The target is a GNAT family N-acetyltransferase from Vibrionales, possibly a single domain of it.

Target sequence: MLKIKIDLHKEEISWVTEIRQLNSDILHRHILPKLQHHSYLIDFEFNERESIGTIVSGNGNTLGHFTLL

Starting nanobody sequence: EVQLVESGGGVVQPGGSLRLSCAASGFTISSAFMYWYRQAAGIERELIASITISGRTIYVDSVKGRFTISRDNSENTMYLQMNSLRAEDTGLYYCTASVLLGGSSEEQFKTYWGQGTLVTVSS

The two are predicted to dock like this:
């Protein structure tokens, strides 16, 4: 189990959750319910060296980030 | 009322150092996740450093080894020590805090932003 902190910039919320593995389907399941506006086309970029991931919209805007704890 | 106030920005030469401060009120910083972001002109804000509730520090590669995040719980203040500054470090630096919401059955946090402090690295 991996423990991650997810931060959404516009919503100004964050939470800690546990996931079995770091993949886009699992991240989608945890993040989509908390997005209050309108883009179900989100993608993720993860840097293993940094332990930091970025949540991006379909048009390339940064929506937030997640970090491995 | 939660407030975050950054200070310590200024103009510095390449290779120089600055220490940024983020004074917090309305919550105890040892109970929050704390972050530094920076925003260069024409670019979205980027996360550069964080310190977890347990005190673990996390850095992006571009600052690792040059910047050090820390906190002083007795002064309720977070710091960013920036060494070996480069022109690309120029930008507006924001502190943020993720503060635990009471009454939730899940660990949920409210995010607060400071106003930013400007760092200019130029010769």
């Amino acid at each position: 189990m991996l423990k991650i902190k997810i931060d959404l910039h516009k919503e100004e919320i964050s939470w800690v959750t546990e996931i079995r593995q770091l993949n886009s389907d699992i991240l989608h399941r945890h993040i989509l319910p908390k997005l209050q506006h309108h883009s179900y086309l989100i993608d993720f970029e993860f840097n293993e060296r940094e332990s930091i991931g970025t949540i991006v919209s379909g048009n390339g805007n940064t929506l937030g980030h997640f970090t491995l704890l | 009322e939660v407030q975050l106030v950054e200070s310590g920005g200024g103009v510095v030469q390449p290779g120089g150092s600055l220490r940024l401060s983020c004074a917090a009120s309305g919550f105890t910083i040892s109970s929050a996740f704390m972050y530094w972001y920076r925003q260069a002109a024409g670019i979205e804000r980027e996360l550069i450093a964080s310190i977890t509730i347990s005190g673990r520090t996390i850095y992006v590669d571009s600052v690792k080894g040059r910047f050090t995040i820390s906190r002083d719980n007795s002064e309720n203040t977070m710091y960013l020590q920036m060494n070996s500054l480069r022109a690309e470090d120029t930008g507006l630096y924001y502190c943020t805090a993720s503060v635990l919401l009471g009454g939730s059955s899940e660990e949920q946090f409210k995010t607060y932003w400071g106003q930013g402090t400007l760092v200019t690295v130029s010769s």

Nothing here has been measured: the structures and all effects on binding are a model's predictions.

What happens with Q108T, in the nanobody's CDR3? Gln108, numbered sequentially along its chain, only grazes the target's Ser14, Trp15 and Lys34. The modelled interface is essentially unchanged. Threonine still brushes Ser14 and Trp15, which suggests that the longer glutamine adds little. The starting design remains the parent sequence, the one on which the next candidate is built.

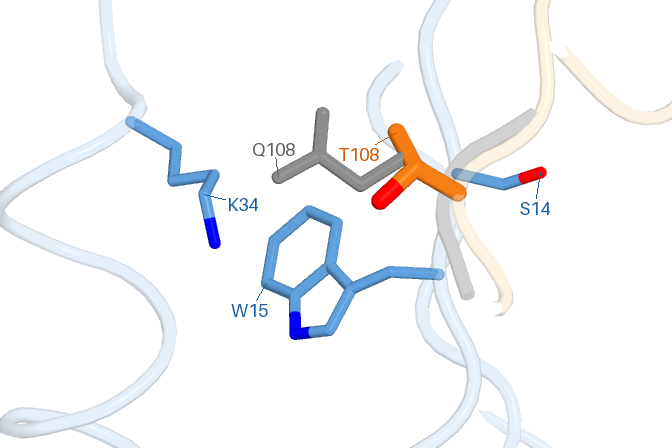
Q108T beside target Ser14, Trp15 and Lys34, with the old side chain in gray, the new one in orange and the target's residues in blue. Each close-up shows one of several predicted models, with close polar atoms joined by dashes; some don't hold up in repeat predictions, and the text doesn't count them.

What about its neighbour, with F109S? The binder's Phe109 lies against target Lys5, Ser14, Trp15 and Val16, and its backbone hydrogen-bonds to that of Ser14. The modelled interface deteriorates sharply, so phenylalanine stays. This candidate cannot be placed on the target with confidence. Serine could make the same backbone bond, so the likely loss is the broad ring covering the target's strand.

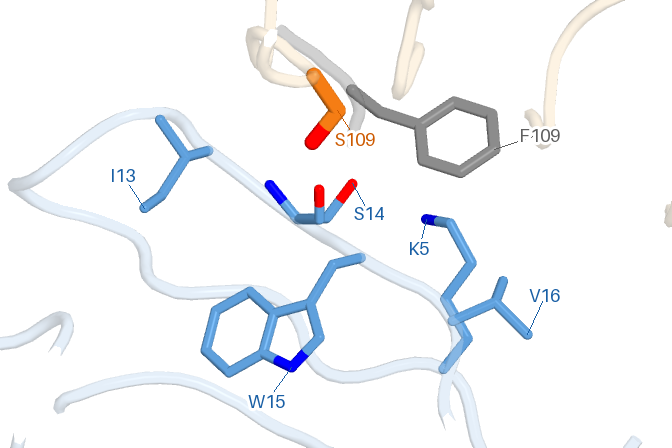
F109S, overlaid on the parent's pose, with target Lys5 and Ile13 to Val16.

How does a larger side chain fare in CDR2, with I58W? The binder's Ile58 makes a hydrophobic contact with target Ile52. Here the modelled interface deteriorates, and the mutation is dropped. No reliable pose emerges, so we can only suppose that the rigid indole fits poorly where isoleucine sits.

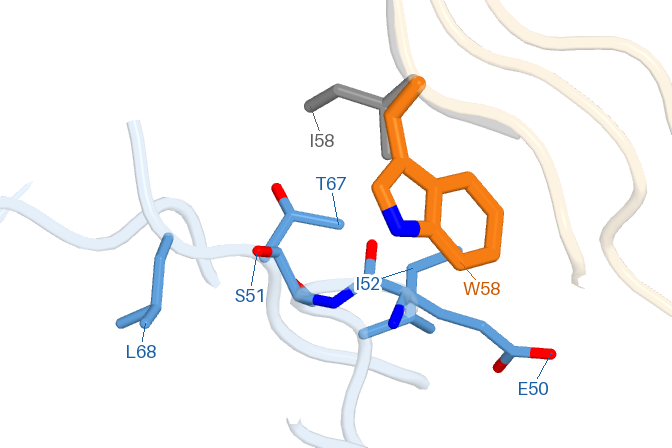
I58W, overlaid on the parent's pose, near target Glu50, Ser51, Ile52, Thr67 and Leu68.

Does T28A, in CDR1, make a difference? The binder's Thr28 has no lasting contact with the target. The modelled interface holds level, and the parent sequence is retained. Alanine makes no steady contact either, so the lost hydroxyl probably has no role at the interface.

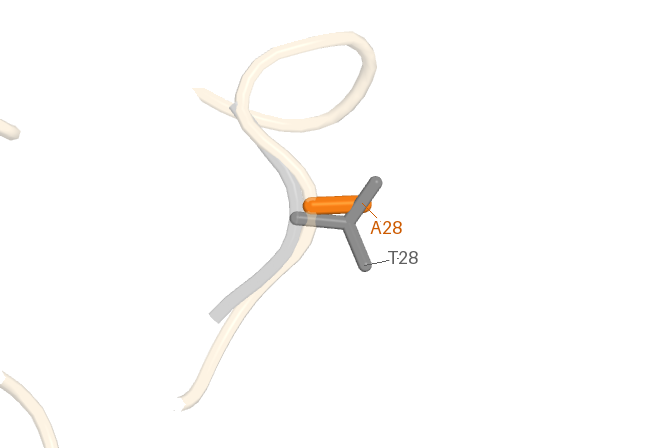
T28A, with no target residue near enough to be drawn.

What would you expect from T52E, in CDR2? The binder's Thr52 just reaches target Leu69. The modelled interface improves greatly, and this candidate becomes the parent sequence. Glu52 only skims target Thr67 and Leu69, while elsewhere the binder's Trp113 comes to rest against target Glu12. The new carboxylate forms no salt bridge, and these modest contacts do not explain so large a gain.

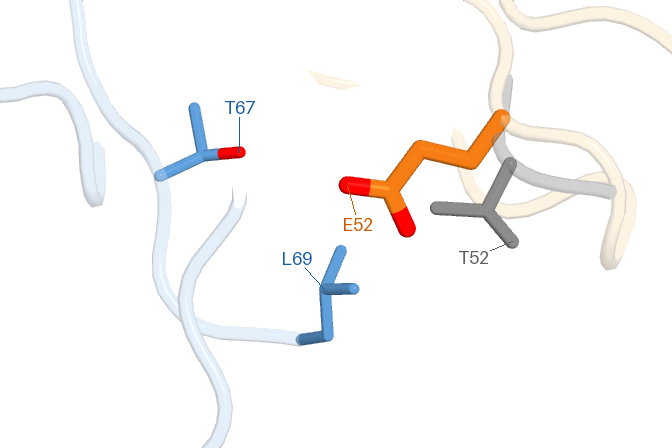
T52E beside target Thr67 and Leu69.

Suppose position 58 takes a charge, with I58K: what becomes of a site where isoleucine leans on target Ile52? The modelled interface comes out about the same, and the parent keeps Ile58. Lysine lies along target Ser51 and Ile52 and hydrogen-bonds to the backbone of Leu68, and binder Asp61 gains a bond to target Asn47. However, binder Arg56 and Lys64 lose their bonds to the target backbone at Leu68 and Arg49, respectively. The gains and losses plausibly cancel.

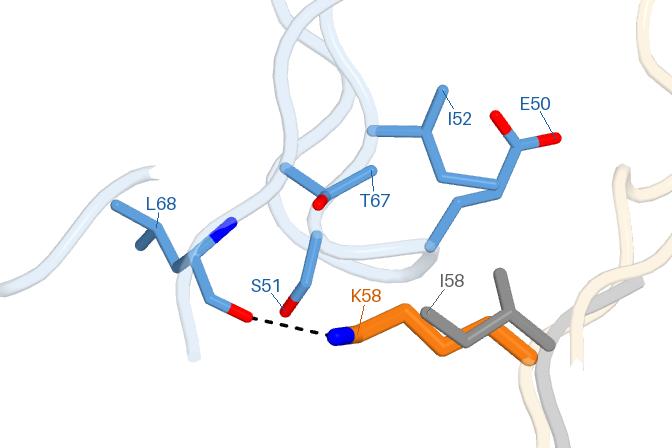
I58K among target Glu50, Ser51, Ile52, Thr67 and Leu68.

What does an added hydroxyl do in F33Y? Phe33, in CDR1, rests against target Lys5 and Leu69. There is no appreciable change in the modelled interface, and Phe33 stays. Tyrosine touches the same residues, which suggests that the shared ring supplies the contact and the hydroxyl is merely tolerated.

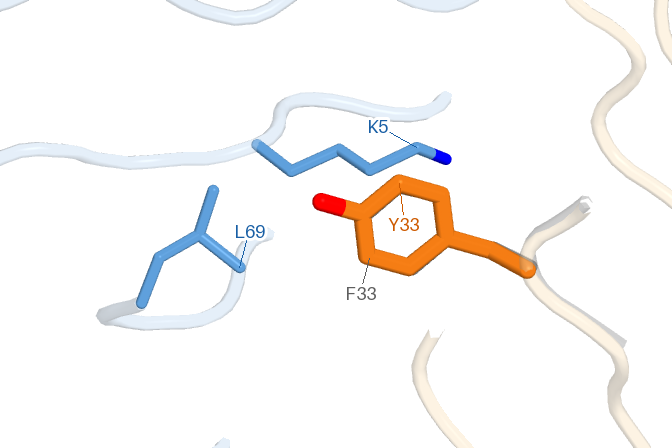
F33Y with target Lys5 and Leu69.

And if CDR3 exchanges lysine for histidine, in K110H? The binder's Lys110 forms a salt bridge with target Glu12. The modelled interface deteriorates, so lysine is kept. Histidine hydrogen-bonds to the backbone of Glu12, but the salt bridge is gone. Being shorter and mostly uncharged at neutral pH, it is probably a poorer partner for the carboxylate.

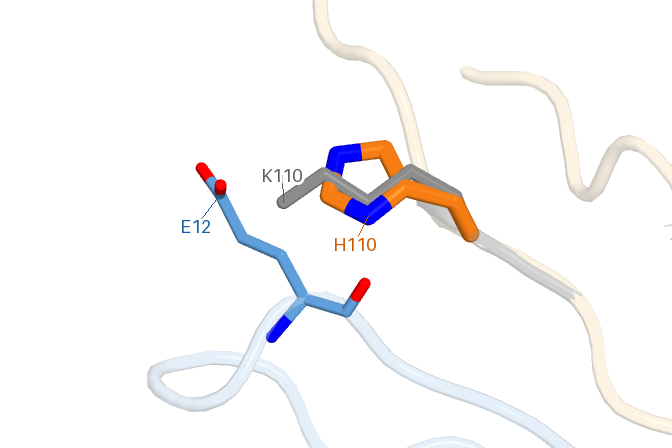
K110H next to target Glu12.

What comes of combining I58K, L100R and Q108L? In the parent, Ile58 contacts target Ile52, Leu100 in CDR3 has no steady partner, and Gln108 lightly touches target Ser14 and Trp15. The modelled interface improves, and all three mutations join Glu52 in the parent sequence.

Lys58 keeps the contact with target Ile52 and bonds to the backbone of Leu68. Arg100 finds no regular partner, Leu108 touches as lightly as glutamine, and binder Lys64 loses its bond to the backbone of target Arg49. Since I58K alone is neutral, the gain seems to need at least one of the other mutations, but the contacts do not show which or why.

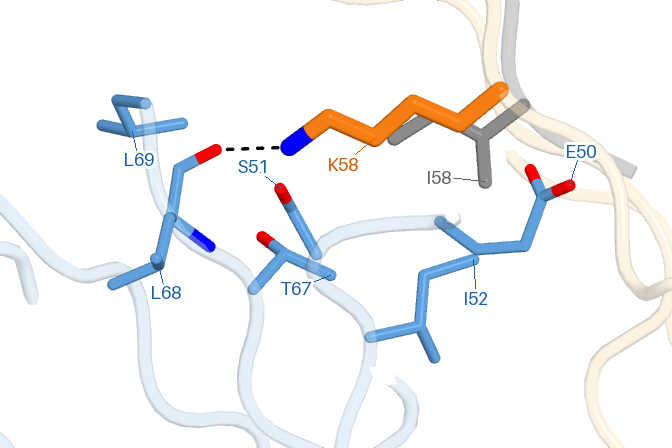
I58K with target Glu50 to Ile52 and Thr67 to Leu69.

How about F33W, F109L and T111A together? The binder's Phe33 touches target Lys5 and Leu69, and Phe109 touches Ser14 and Val16 while pairing with the Ser14 backbone. Thr111, also in CDR3, lies against target Glu12 and pairs with its backbone. The modelled interface deteriorates severely, and the candidate is set aside. It has no dependable pose. The earlier F109S result makes the loss of Phe109 a suspect, though any of the three mutations could contribute.

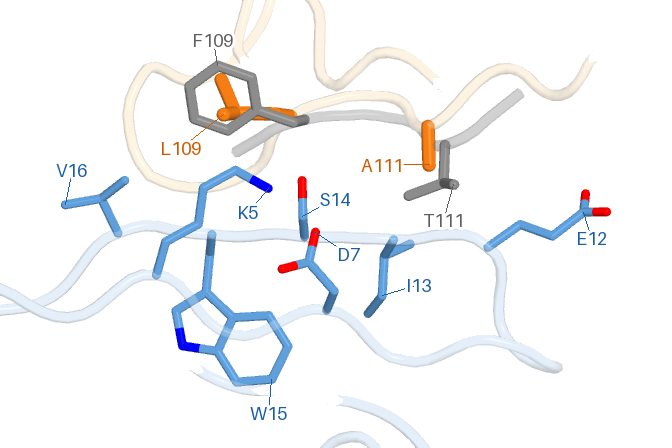
F109L and T111A with target Lys5, Asp7 and Glu12 to Val16.

What if position 111 changes alone, as T111Q? Threonine there contacts target Glu12, and their backbones are hydrogen-bonded. This mutation makes the modelled interface deteriorate and is not kept. Glutamine preserves those contacts and adds a hydrogen bond to target Ser14, but binder Ser98 loses its bond to target Asp7. The longer side chain may disturb the neighbouring polar network, so a new bond has to be weighed against what changes around it.

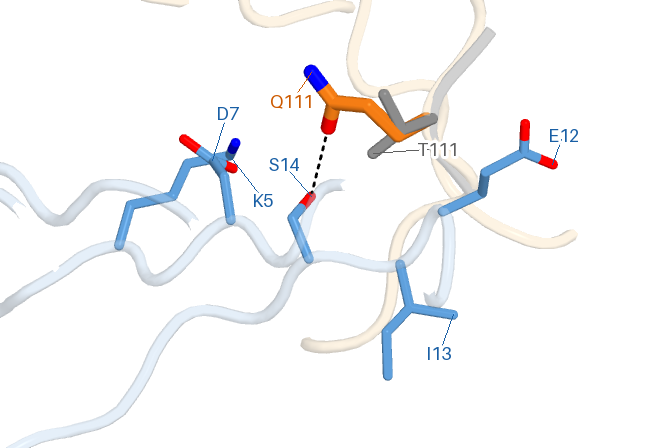
T111Q near target Lys5, Asp7, Glu12, Ile13 and Ser14.

Where does F109V leave us? The parent's Phe109 covers target Ser14 and Val16 and shares a backbone hydrogen bond with Ser14. We see a large deterioration in the modelled interface, and the parent stands. The candidate's placement on the target is uncertain. Valine is hydrophobic and well suited to strands, yet it fares as poorly as serine, which points to a need for the size or flat shape of the ring.

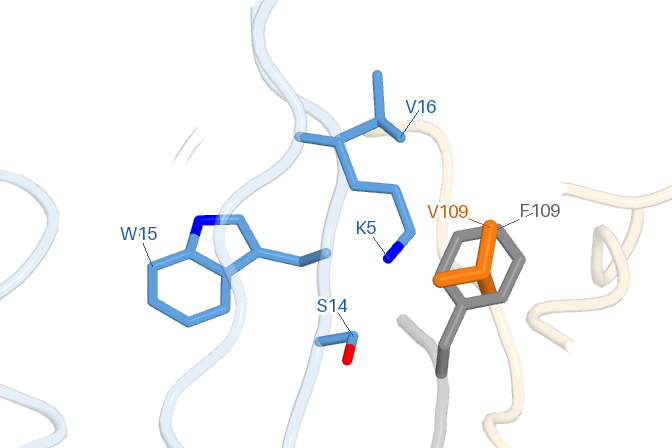
F109V beside target Lys5, Ser14, Trp15 and Val16.

What follows when E52A, K58Q and E107K alter three charges at once? The binder's Glu52 now rests on target Leu69, and Lys58 touches target Ile52 and bonds to the Leu68 backbone. Glu107, in CDR3, lies against target Val16 and pairs with its backbone. The modelled interface deteriorates markedly, and none of the mutations is carried forward.

Ala52 has no steady contact, and Gln58 keeps the Leu68 bond but leaves target Ile52. Lys107 loses the backbone pairing and only grazes target Ser14, Trp15 and Val16. Removing the glutamate that helped earlier is a plausible cause, but with losses at every mutated site the blame cannot be assigned.

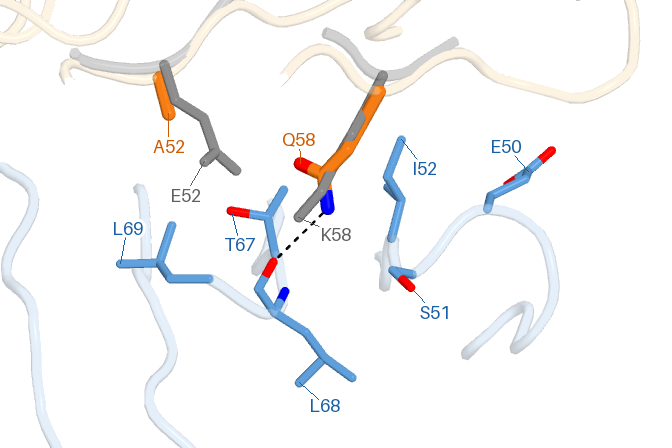
K58Q and E52A with target Glu50 to Ile52 and Thr67 to Leu69.

What do you predict for F33V, L108H and F109N? The binder's Phe33 meets target Lys5 and Leu69, Leu108 brushes Ser14 and Trp15, and Phe109 lies over Ser14 and Val16, bonded to the Ser14 backbone. The modelled interface deteriorates steeply, leaving the parent in place. There is no trustworthy pose from which to read contacts. The result agrees with the other replacements of Phe109, although it cannot tell us what the changes at 33 and 108 would do alone.

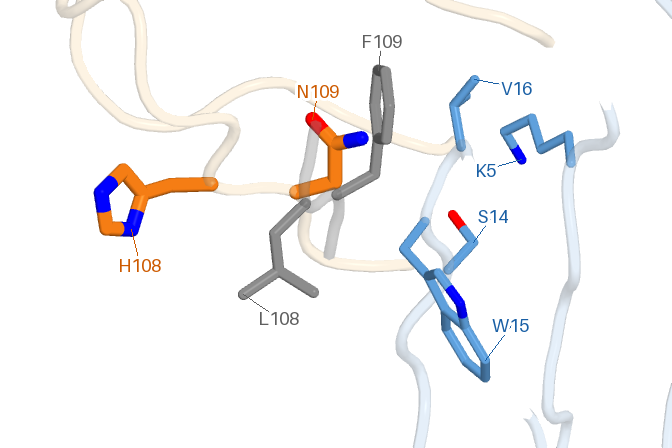
F109N and L108H, overlaid on the parent's pose, with target Lys5, Ser14, Trp15 and Val16.

How does the target respond to S98D, in CDR3? The binder's Ser98 hydrogen-bonds to target Lys5, Asp7 and Ser14, so there are charges of both signs nearby. The modelled interface improves, and Asp98 enters the parent sequence. Aspartate sits against Lys5 in a salt bridge and keeps a bond to Ser14. Elsewhere, binder Lys58 gains contact with target Ser51, and binder Phe109 loses contact with target Val16. The attraction to Lys5 apparently outweighs the cost of placing a negative charge close to Asp7.

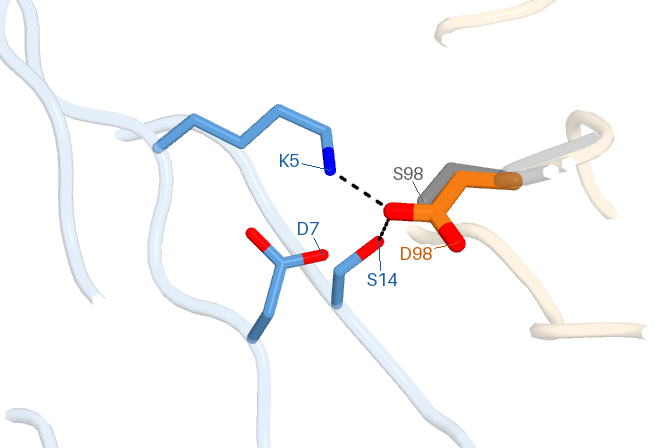
S98D among target Lys5, Asp7 and Ser14.

What does exchanging one aromatic residue for another do in Y35W? Tyr35, in CDR1, hydrogen-bonds to target Lys5 and lies against His65. The modelled interface deteriorates by a wide margin, so tyrosine stays. Tryptophan touches target His65 and Thr67 but makes no bond to Lys5. Binder Glu44 gains a hydrogen bond to target Thr62, while binder Glu52 loses its contact with target Leu69. The missing hydroxyl and the added bulk may both be responsible.

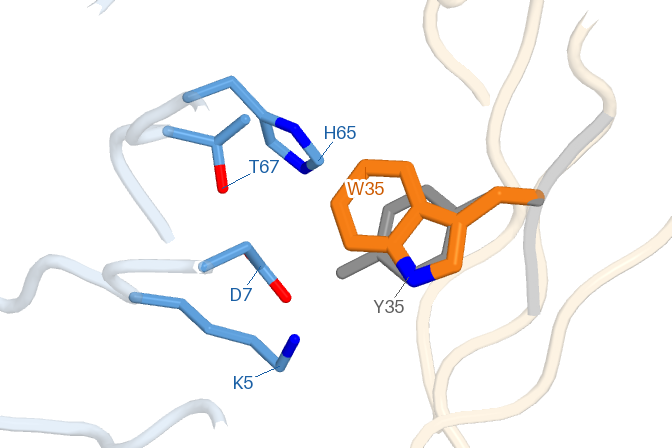
Y35W near target Lys5, Asp7, His65 and Thr67.

Does it matter if CDR3 loses a hydroxyl through S104A? The binder's Ser104 has no consistent partner on the target. The modelled interface is much as before, and the mutation is not adopted. Alanine has no partner either, as we might expect if this part of the loop lies away from the binding surface.

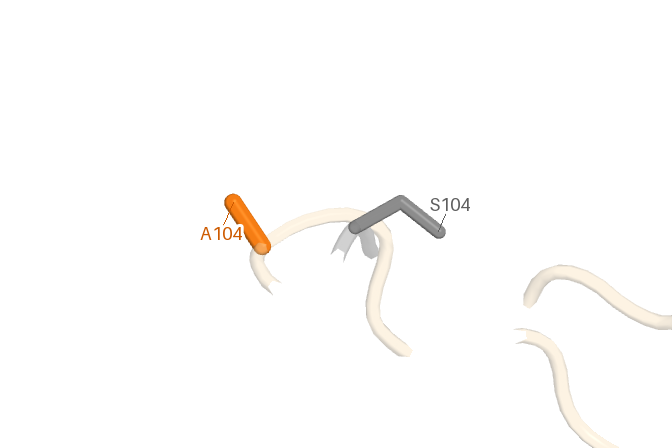
S104A, with no target residue close enough to show.

And what of L101I, which moves a branch in a CDR3 side chain? The binder's Leu101 makes no sustained contact with the target. The modelled interface stays about level, so the parent keeps leucine. Isoleucine makes no sustained contact either, though others shift. Binder Lys58 bonds to target Thr67, and binder Tyr59 and Lys64 engage target Glu50. Meanwhile binder Leu47, Glu52 and Lys58 lose contact with target Ile52, Leu69 and Ser51, respectively. These shifts seem to balance.

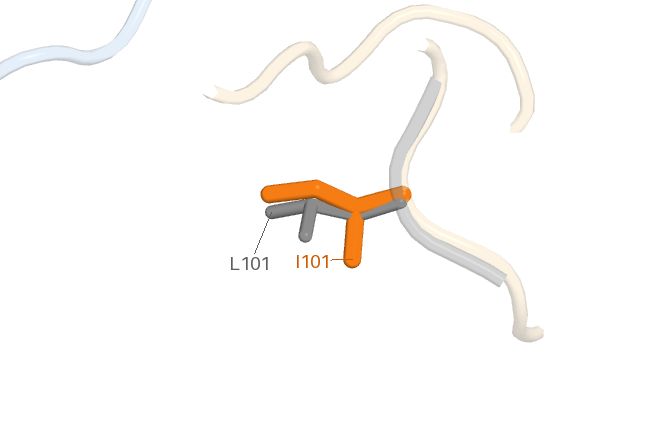
L101I, with no target residue within drawing distance.

Which design, then, comes out best? It is the S98D candidate, which carries T52E, I58K, S98D, L100R and Q108L. Its modelled interface is greatly improved over the start and is predicted with confidence.

Final sequence: EVQLVESGGGVVQPGGSLRLSCAASGFTISSAFMYWYRQAAGIERELIASIEISGRTKYVDSVKGRFTISRDNSENTMYLQMNSLRAEDTGLYYCTADVRLGGSSEELFKTYWGQGTLVTVSS

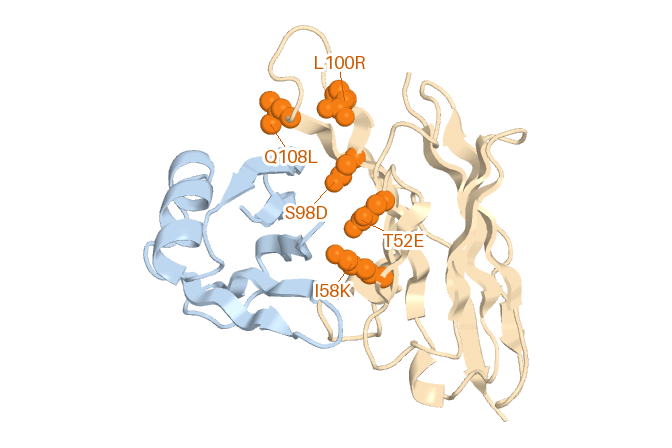
The whole final complex, with the target in pale blue, the binder in pale orange and the side chains that differ from the start as orange spheres.

So what does this target want from a binder? The predictions favor a CDR3 that runs along the target's strand, with the backbones of Glu107, Phe109 and Thr111 paired to target Val16, Ser14 and Glu12. Side chains matter along this stretch too: phenylalanine is preferred at 109, a positive lysine at 110 for target Glu12, and compact threonine over glutamine at 111. Around target Lys5, the predictions favor aspartate at binder position 98 and tyrosine at 35, with either phenylalanine or tyrosine at 33.

In CDR2 they favor glutamate at 52, beside target Leu69, for reasons the contacts leave open. Position 58 accepts isoleucine or lysine against target Ile52, and the gain with lysine appears only in the company of Arg100 and Leu108. The framework also contributes contacts, untested by mutation: Tyr37 with target His9 and His65, Glu44 with Asn61 and Thr62, Leu47 with Ile52 and His65, Val60 with Glu50, and Asp61 in a salt bridge with Arg49.

The predictions argue against a smaller side chain at binder position 109, tryptophan at 35 or 58, and giving up the salt bridge at 110. Small changes at 28, 101 and 104, which have no steady contact with the target, bring no expected gain in binding.